# Fitting a nanobody to a DUF3291 domain-containing protein

An arginine near the end of a helix marks this site on a DUF3291 domain-containing protein. Nonpolar residues line the helix before it, and a loop and a strand follow.

Target sequence: MTAPTYYVSITGLQLKSIFYAPLFWYHAIPSMIQARSSPGNIRAEAFAHNGIQHTISVWTDRESMLQYMRKGAHLQAMKVFDTVSGYGKIYGYETDCVPVDQEEILEIWEKYGRLVGKSRPSDKEGNAEQAVP

Starting nanobody: EVQLVESGGGVVQPGGSLRLSCAASGFTVSSRNMYWYRQAAGIERELIASINTGGNINYVKSVKGRFTISRDNSENTMYLQMNSLRAEDTGLYYCATLPGIFYFNNELGHWGQGTLVTVSS

Backbone model:
């Protein structure tokens, strides 16, 4: 028998400002409820650290996560992403060793997260990449 | 206040069966994702079975077909029926759950104390 393979999705999002926090959570909480009841979902959690809103979700396979993303509350949350988000990184990967605590999740996100978001101050660069100290 | 109490561990011969229980308080077992983990000596805890709020069940390959996760809402208890036990199933078995969506702290979840399963001839 081979070791199990899980698909893990880790995100981090900094809001444009605190005034967007109610709108963000209005959509994020139903999205997490949807994730926790979706076929193939093993785990879905959210937490805040240093002003950044993080999520982790763990799935039996990537297709299960994609099915979740295409409908319901998560689909509605994606419609407001550009409105509330300033800075963000996401990372998805397969593993047989799922992170178990916030420190581990933050380490993975910091090291491997790919920049996302349309709300950057400059359009001249043509990409979402930003230097990280 | 969330609490989880495991029971049902013991010593059993290879090929035997055990039923573990995880009695929950402070929440309804169907309202949160619930998990069984095991930890063998010198190894990190591994997820072996899960059930989410939608009733979707997952097992790791090493236990699939031998172990069955279930829950009883009237007793507010989750179970792990373990059949065809092998020496490699020896370890400390934990039940666990996630915090509620509206509950925010530095803890990622709640764990029981563990119950020991020993498979030996």

All structures and binding outcomes here are computational estimates, and none has been measured. Numbering runs sequentially along each chain, without an antibody scheme. Each candidate edits the best nanobody so far, called the template, and its edits carry forward only if it is favored.

## Candidate 1

Problem: What do Asn33His and Asn52Phe do? In CDR1, Asn33 hydrogen-bonds to the backbone of target Ile42. In CDR2, Asn52 bonds to the target backbone at Ser38 and Asn41 and rests against Arg36 and Ser37.

Solution: The calculation strongly disfavors the pair and finds no reliable pose. Rings probably fit poorly where small amides reach backbone atoms, and phenylalanine cannot replace their hydrogen bonds.

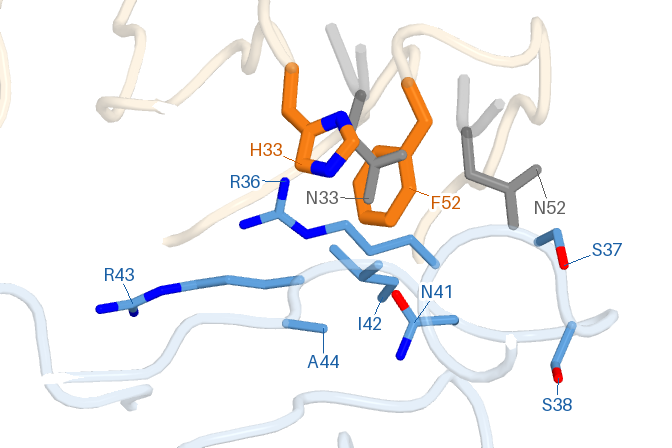
Asn33His and Asn52Phe, with old side chains gray and new ones orange, near target Arg36, Ser38, Asn41 and Ile42 in blue. The close-ups each come from a single predicted structure, whose polar contacts are dashed; some don't hold up in repeat predictions, and the text doesn't count them.

## Candidate 2

Problem: How do Asn56Glu and Ile101Asp fare? CDR2's Asn56 bonds to the backbone of target Ser37 and Ser38 and touches Pro39. CDR3's Ile101 lies against target Met32 and Ile33.

Solution: They are strongly disfavored, leaving the binder's placement uncertain. Burying a carboxylate against the nonpolar helix face is a likely cost, though Glu56 may contribute.

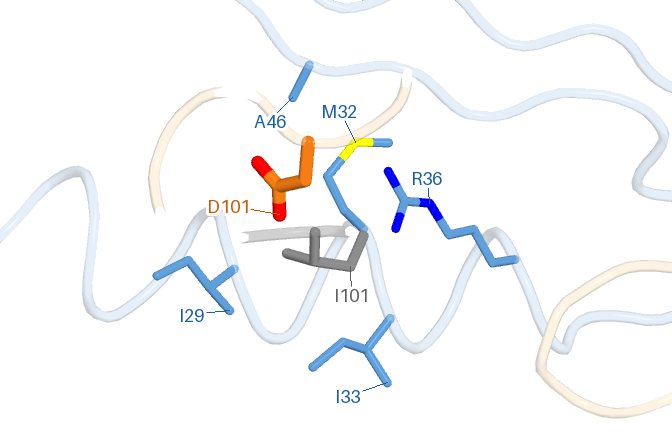
Ile101Asp beside target Ile29, Met32 and Ile33.

## Candidate 3

Problem: Binder Asn56 bonds to the target loop, and CDR3's Leu108 touches target Asp101. What follows from Asn56Leu and Leu108Tyr?

Solution: This candidate is heavily disfavored, with no dependable pose. Leucine cannot make the amide's hydrogen bonds, which may matter, but the bulkier tyrosine's effect cannot be separated out.

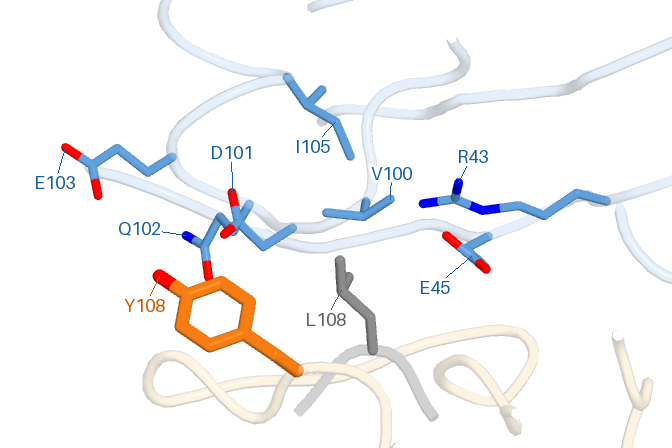
Leu108Tyr near target Val100, Asp101 and Gln102.

## Candidate 4

Problem: What about Thr53Ser and Asn106Asp? CDR2's Thr53 hydrogen-bonds to the backbone of target Arg36, while CDR3's Asn106 grazes target Gln102.

Solution: The calculation disfavors them by a wide margin and yields no trustworthy complex. Threonine's methyl group may steady CDR2, or the new aspartate may be repelled by target Asp101 and Glu103.

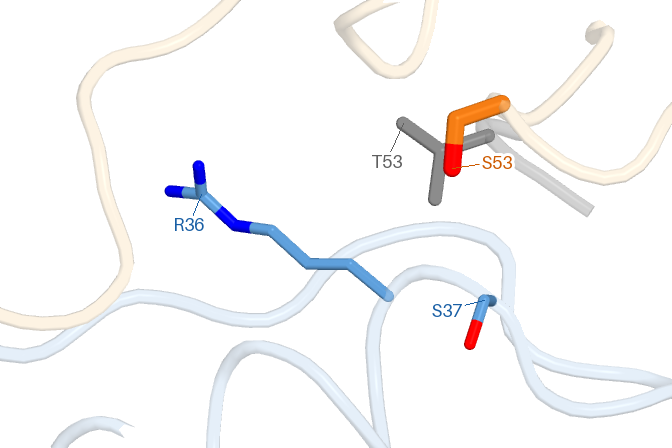
Thr53Ser, overlaid on the template's pose, beside target Arg36 and Ser37.

## Candidate 5

Problem: CDR2's Ser50 only brushes target Ile42, and binder Ile101 meets target Met32 and Ile33. How do Ser50Met and Ile101Leu compare?

Solution: They are disfavored. Met50 now lies against target Ile42, and Leu101 keeps the helix contacts while adding target Arg36. These added contacts do not explain the decline.

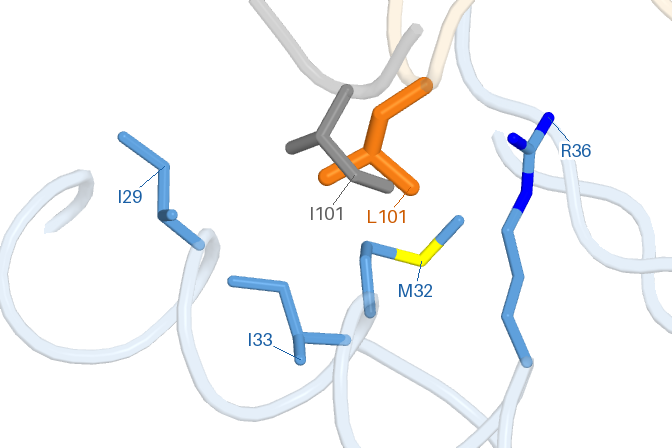
Ile101Leu with target Ile29, Met32, Ile33 and Arg36.

## Candidate 6

Problem: What happens with Asn58Tyr and Asn106Asp? CDR2's Asn58 sits against target Ile42 and Thr60, and binder Asn106 skims target Gln102.

Solution: The pair is strongly disfavored, and no clear pose emerges. Tyrosine may crowd the CDR2 contact. Asp106 also appears in candidate 4, making it suspect, although neither candidate isolates it.

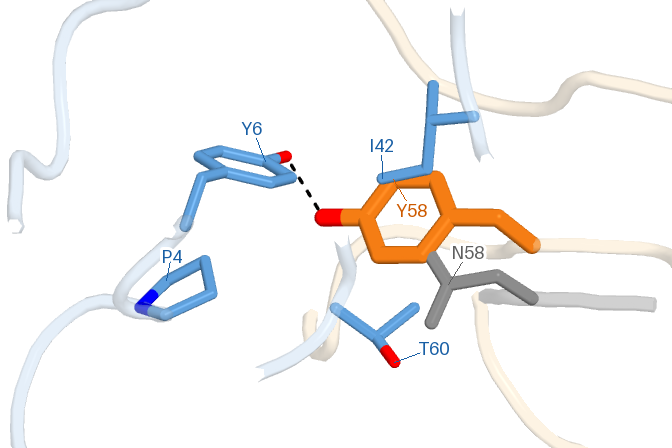
Asn58Tyr near target Tyr6, Ile42 and Thr60.

## Candidate 7

Problem: What do Ile101Leu and Asn106Pro bring to CDR3? Ile101 rests on target Met32 and Ile33, while Asn106 makes only glancing contact with target Gln102.

Solution: The calculation favors this candidate, which becomes the template. Leu101 keeps the same partners, and Pro106 has no consistent one. Binder Tyr35, Tyr37 and Pro99 gain contacts with target Arg43, Val100 and Gln102, respectively, while binder Leu98 and Pro99 let go of target Arg36. Proline may help by stiffening CDR3, but the credit belongs to the pair.

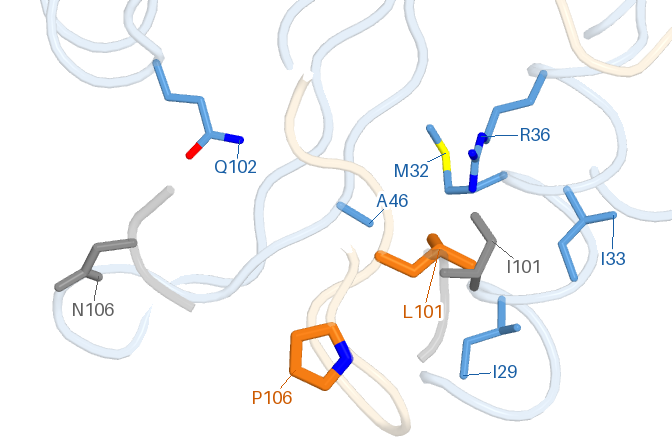
Ile101Leu and Asn106Pro with target Met32, Ile33 and Gln102.

## Candidate 8

Problem: How does CDR1 respond to Asn33Glu and Tyr35Leu? Both original residues bond to the backbone of target Ile42, and Tyr35 also leans on target Ile42 and Arg43.

Solution: The edits are heavily disfavored, with no convincing placement. Leucine lacks both ring and hydroxyl, and glutamate's side chain cannot donate a hydrogen bond, so the hold on the strand probably suffers.

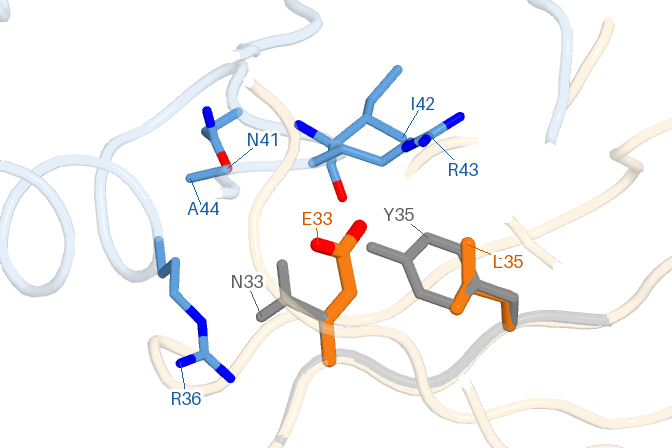
Asn33Glu and Tyr35Leu, overlaid on the template's pose, near target Ile42 and Arg43.

## Candidate 9

Problem: Binder Tyr35 engages target Ile42 and Arg43, and CDR3's Phe104 covers target Trp25 and Ile29. What comes of Tyr35Gln and Phe104Met?

Solution: The calculation strongly disfavors them. Gln35 preserves the backbone bond and the contact with target Arg43 but stops packing against Ile42. Met104 reaches only target Trp25. Flexible chains seem to replace the broad rings poorly.

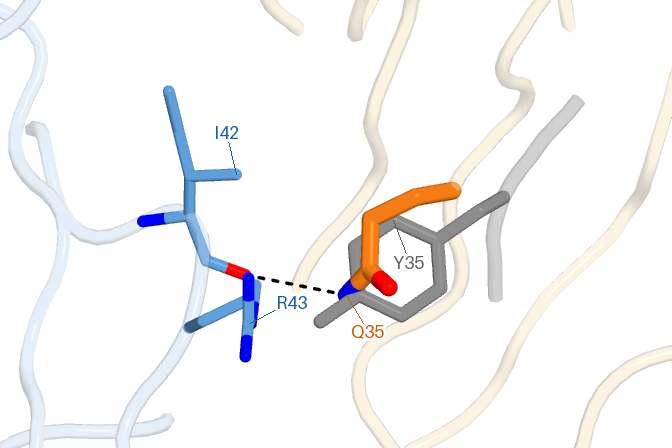
Tyr35Gln beside target Ile42 and Arg43.

## Candidate 10

Problem: What is the effect of Asn33Lys with the reversion Leu101Ile? Asn33 bonds to the backbone of target Ile42, and Leu101 touches target Met32 and Ile33.

Solution: The combination is strongly disfavored and cannot be placed reliably. Since the starting design accommodates Ile101, the likelier cause is lysine, long and positively charged near target Arg36 and Arg43.

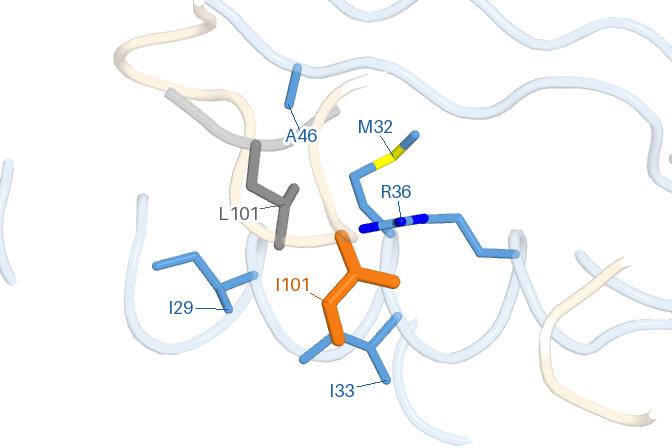
Leu101Ile, overlaid on the template's pose, by target Met32 and Ile33.

## Candidate 11

Problem: What if Tyr35Phe removes a hydroxyl and Phe102Tyr adds one? Tyr35 bonds to target Ile42 and touches Arg43. CDR3's Phe102 pairs backbones with target Ala46 and contacts Phe47.

Solution: The calculation disfavors the exchange. Phe35 still rests on target Ile42 but loses the hydrogen bond and Arg43, while Tyr102 leaves the strand for target Trp25. Either lost link to the strand could be responsible.

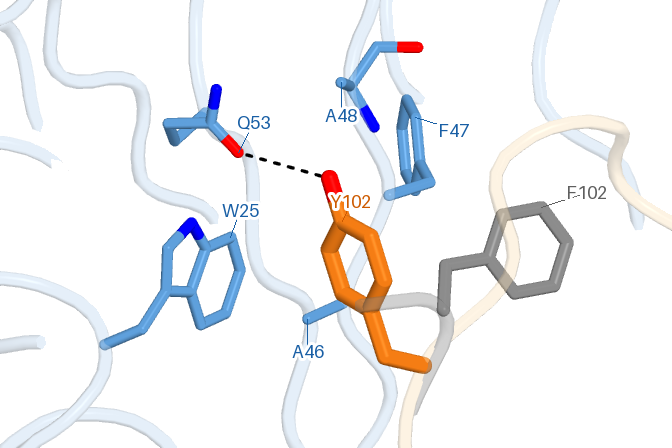
Phe102Tyr among target Trp25, Ala46 and Phe47.

## Candidate 12

Problem: Binder Asn33 and Tyr35 both bond to the backbone of target Ile42, with the tyrosine also covering Ile42 and Arg43. Where do Asn33Leu and Tyr35Trp lead?

Solution: They are disfavored by a large margin. Leu33 touches target Arg36 and Arg43 but makes no hydrogen bond. Trp35 keeps its bond yet loses packing against target Ile42, and binder Gly100 unpairs from target Ala46. Added bulk apparently cannot make up for the original fit.

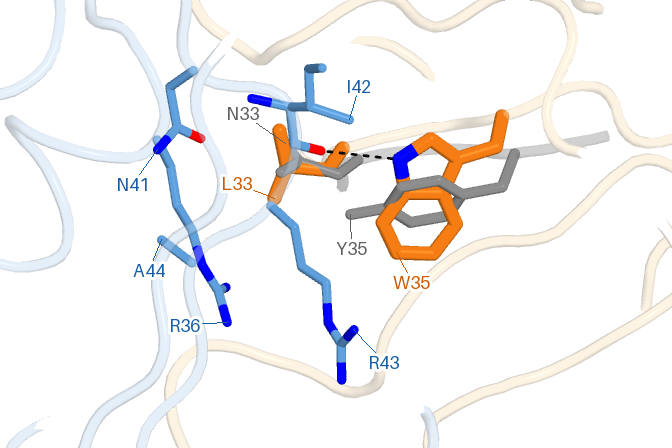
Asn33Leu and Tyr35Trp near target Arg36, Ile42 and Arg43.

## Candidate 13

Problem: How do Arg32Tyr and Phe104Gly perform? CDR1's Arg32 just reaches target Arg36, and binder Phe104 lies on target Trp25 and Ile29.

Solution: The calculation heavily disfavors them. Tyr32 finds no lasting partner, and Gly104 merely brushes target Ala46, Phe47 and Gln102. Binder Asn33 also loses its bond to target Ile42. Replacing a ring with glycine plausibly removes packing and loosens CDR3.

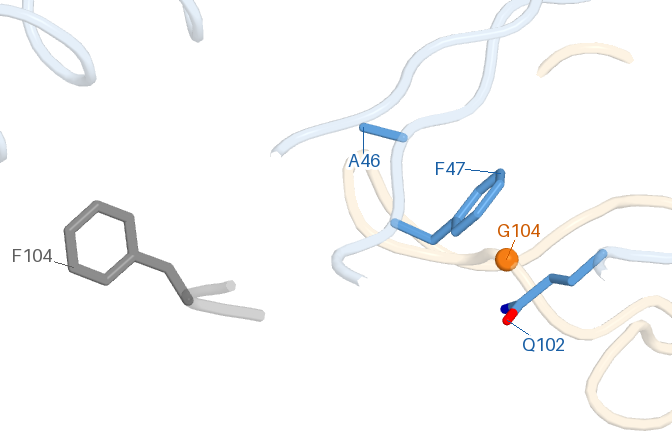
Phe104Gly, with the template overlaid on the new pose, near target Ala46, Phe47 and Gln102.

## Candidate 14

Problem: What results from Leu101Ile and Tyr103Gly in CDR3? Leu101 meets target Met32 and Ile33. Tyr103 contacts target Ile29, Ala46 and Phe47, and hydrogen-bonds to Gln53 and the Phe47 backbone.

Solution: This candidate is disfavored, and the pose shifts. Ile101 spans target Ile29, Met32, Ile33 and Arg36, but Gly103 makes no stable contact. Losing the tyrosine's bridge between helix and strand seems the larger cost.

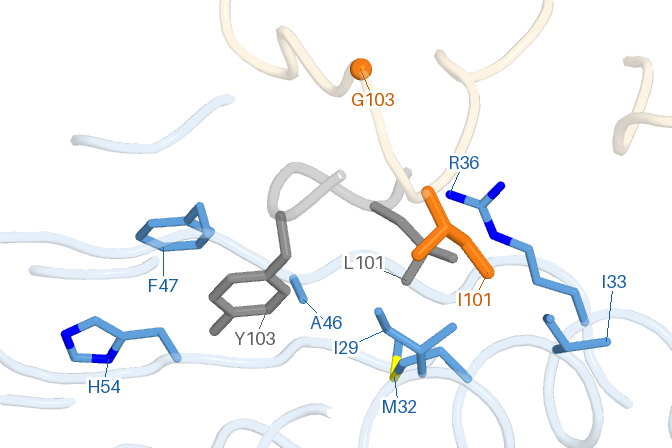
Leu101Ile and Tyr103Gly with target Ile29, Met32, Ile33, Ala46 and Phe47.

## Candidate 15

Problem: In CDR3, Leu98 rests against target Arg43, and Glu107 forms a salt bridge with target Arg36. What do Leu98Gln and Glu107Ser do?

Solution: They are favored by the calculation and join the template. Gln98 lies along target Arg36 and hydrogen-bonds to it and to the Ala44 backbone. The backbone of Ser107 bonds to target Gln102, and binder Asn33 and Thr53 gain packing against target Arg36. An amide, able to donate and accept hydrogen bonds, may suit this polar spot enough to offset the lost salt bridge, though neither edit is tested alone.

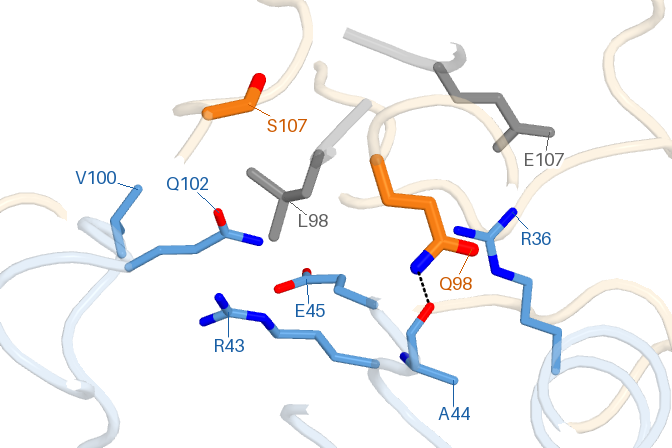
Leu98Gln and Glu107Ser near target Arg36, Arg43, Ala44 and Gln102.

## Candidate 16

Problem: What about Asn52Thr and Leu108Arg? Asn52 bonds to the target backbone at Arg36, Ser38 and Asn41, and Leu108 touches target Asp101.

Solution: The calculation strongly disfavors the pair, leaving the pose unresolved. Threonine is probably too short to reproduce the amide's bonds, and any attraction between Arg108 and target Asp101 does not rescue the candidate.

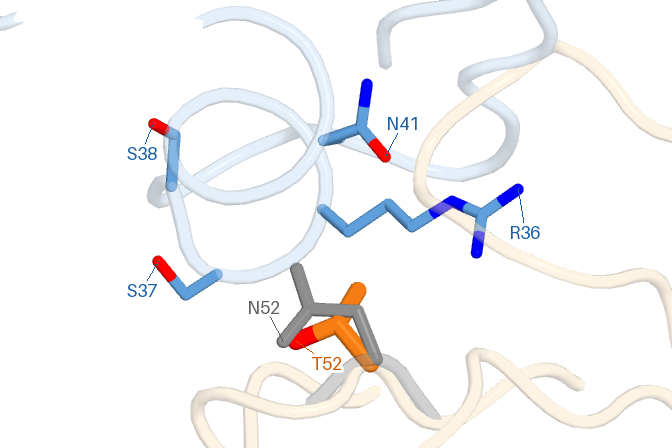
Asn52Thr, overlaid on the template's pose, with target Arg36, Ser38 and Asn41.

## Candidate 17

Problem: In this template, binder Asn56 touches target Pro39 and binder Phe104 touches target Ala48. How do Asn56Leu and Phe104Ile fare?

Solution: They are heavily disfavored. Leu56 only grazes target Gly40, Ile104 has no persistent contact, and binder Tyr103 loses target Ala46. The branched replacements may simply have the wrong shapes for these surfaces.

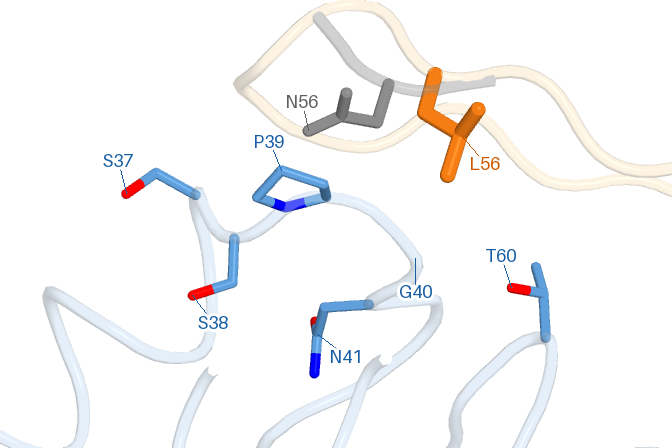
Asn56Leu beside target Ser38, Pro39 and Gly40.

## What does this target want from a binder?

The best design is candidate 15, carrying Leu98Gln, Ile101Leu, Asn106Pro and Glu107Ser, all in CDR3. The calculation strongly favors it over the start and models its interface with confidence.

Final sequence: EVQLVESGGGVVQPGGSLRLSCAASGFTVSSRNMYWYRQAAGIERELIASINTGGNINYVKSVKGRFTISRDNSENTMYLQMNSLRAEDTGLYYCATQPGLFYFNPSLGHWGQGTLVTVSS

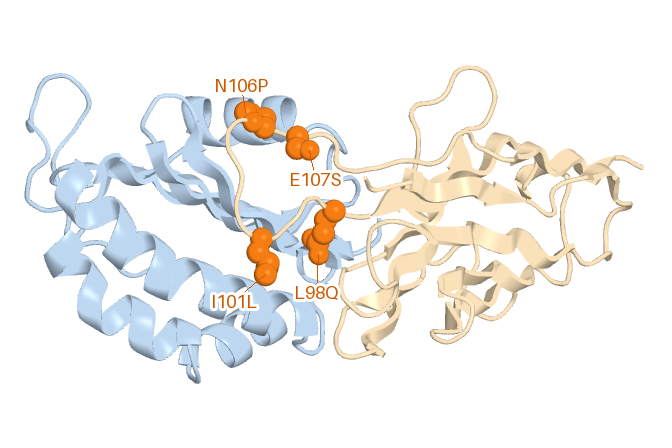
The final complex, with the target pale blue, the binder pale orange and side chains that differ from the start as orange spheres.

The predictions favor compact polar side chains against the target backbone from Arg36 to Ile42. Binder Asn33, Asn52 and Thr53 supply hydrogen bonds there, flanked by Asn56 and Asn58, while Tyr35 offers target Ile42 both a ring and a hydroxyl. Binder Gln98 and the backbones of Pro99 and Gly100 give target Arg36 neutral hydrogen-bond partners.

On the helix, the favored design sets aliphatic Leu101 and aromatic Phe102 against target Trp25, Ile29 and Ile33. Along the strand from target Ala46 to His49, it places the rings of Tyr103 and Phe104, hydrogen bonds from Asn105, and Pro106, which now touches target Phe47, His49 and Glu103.

Because the edits come in pairs, individual blame remains an inference. Still, the predictions argue against replacing the CDR1 and CDR2 asparagines, altering Tyr35, putting aspartate at binder positions 101 or 106, and stripping aromatic rings from CDR3.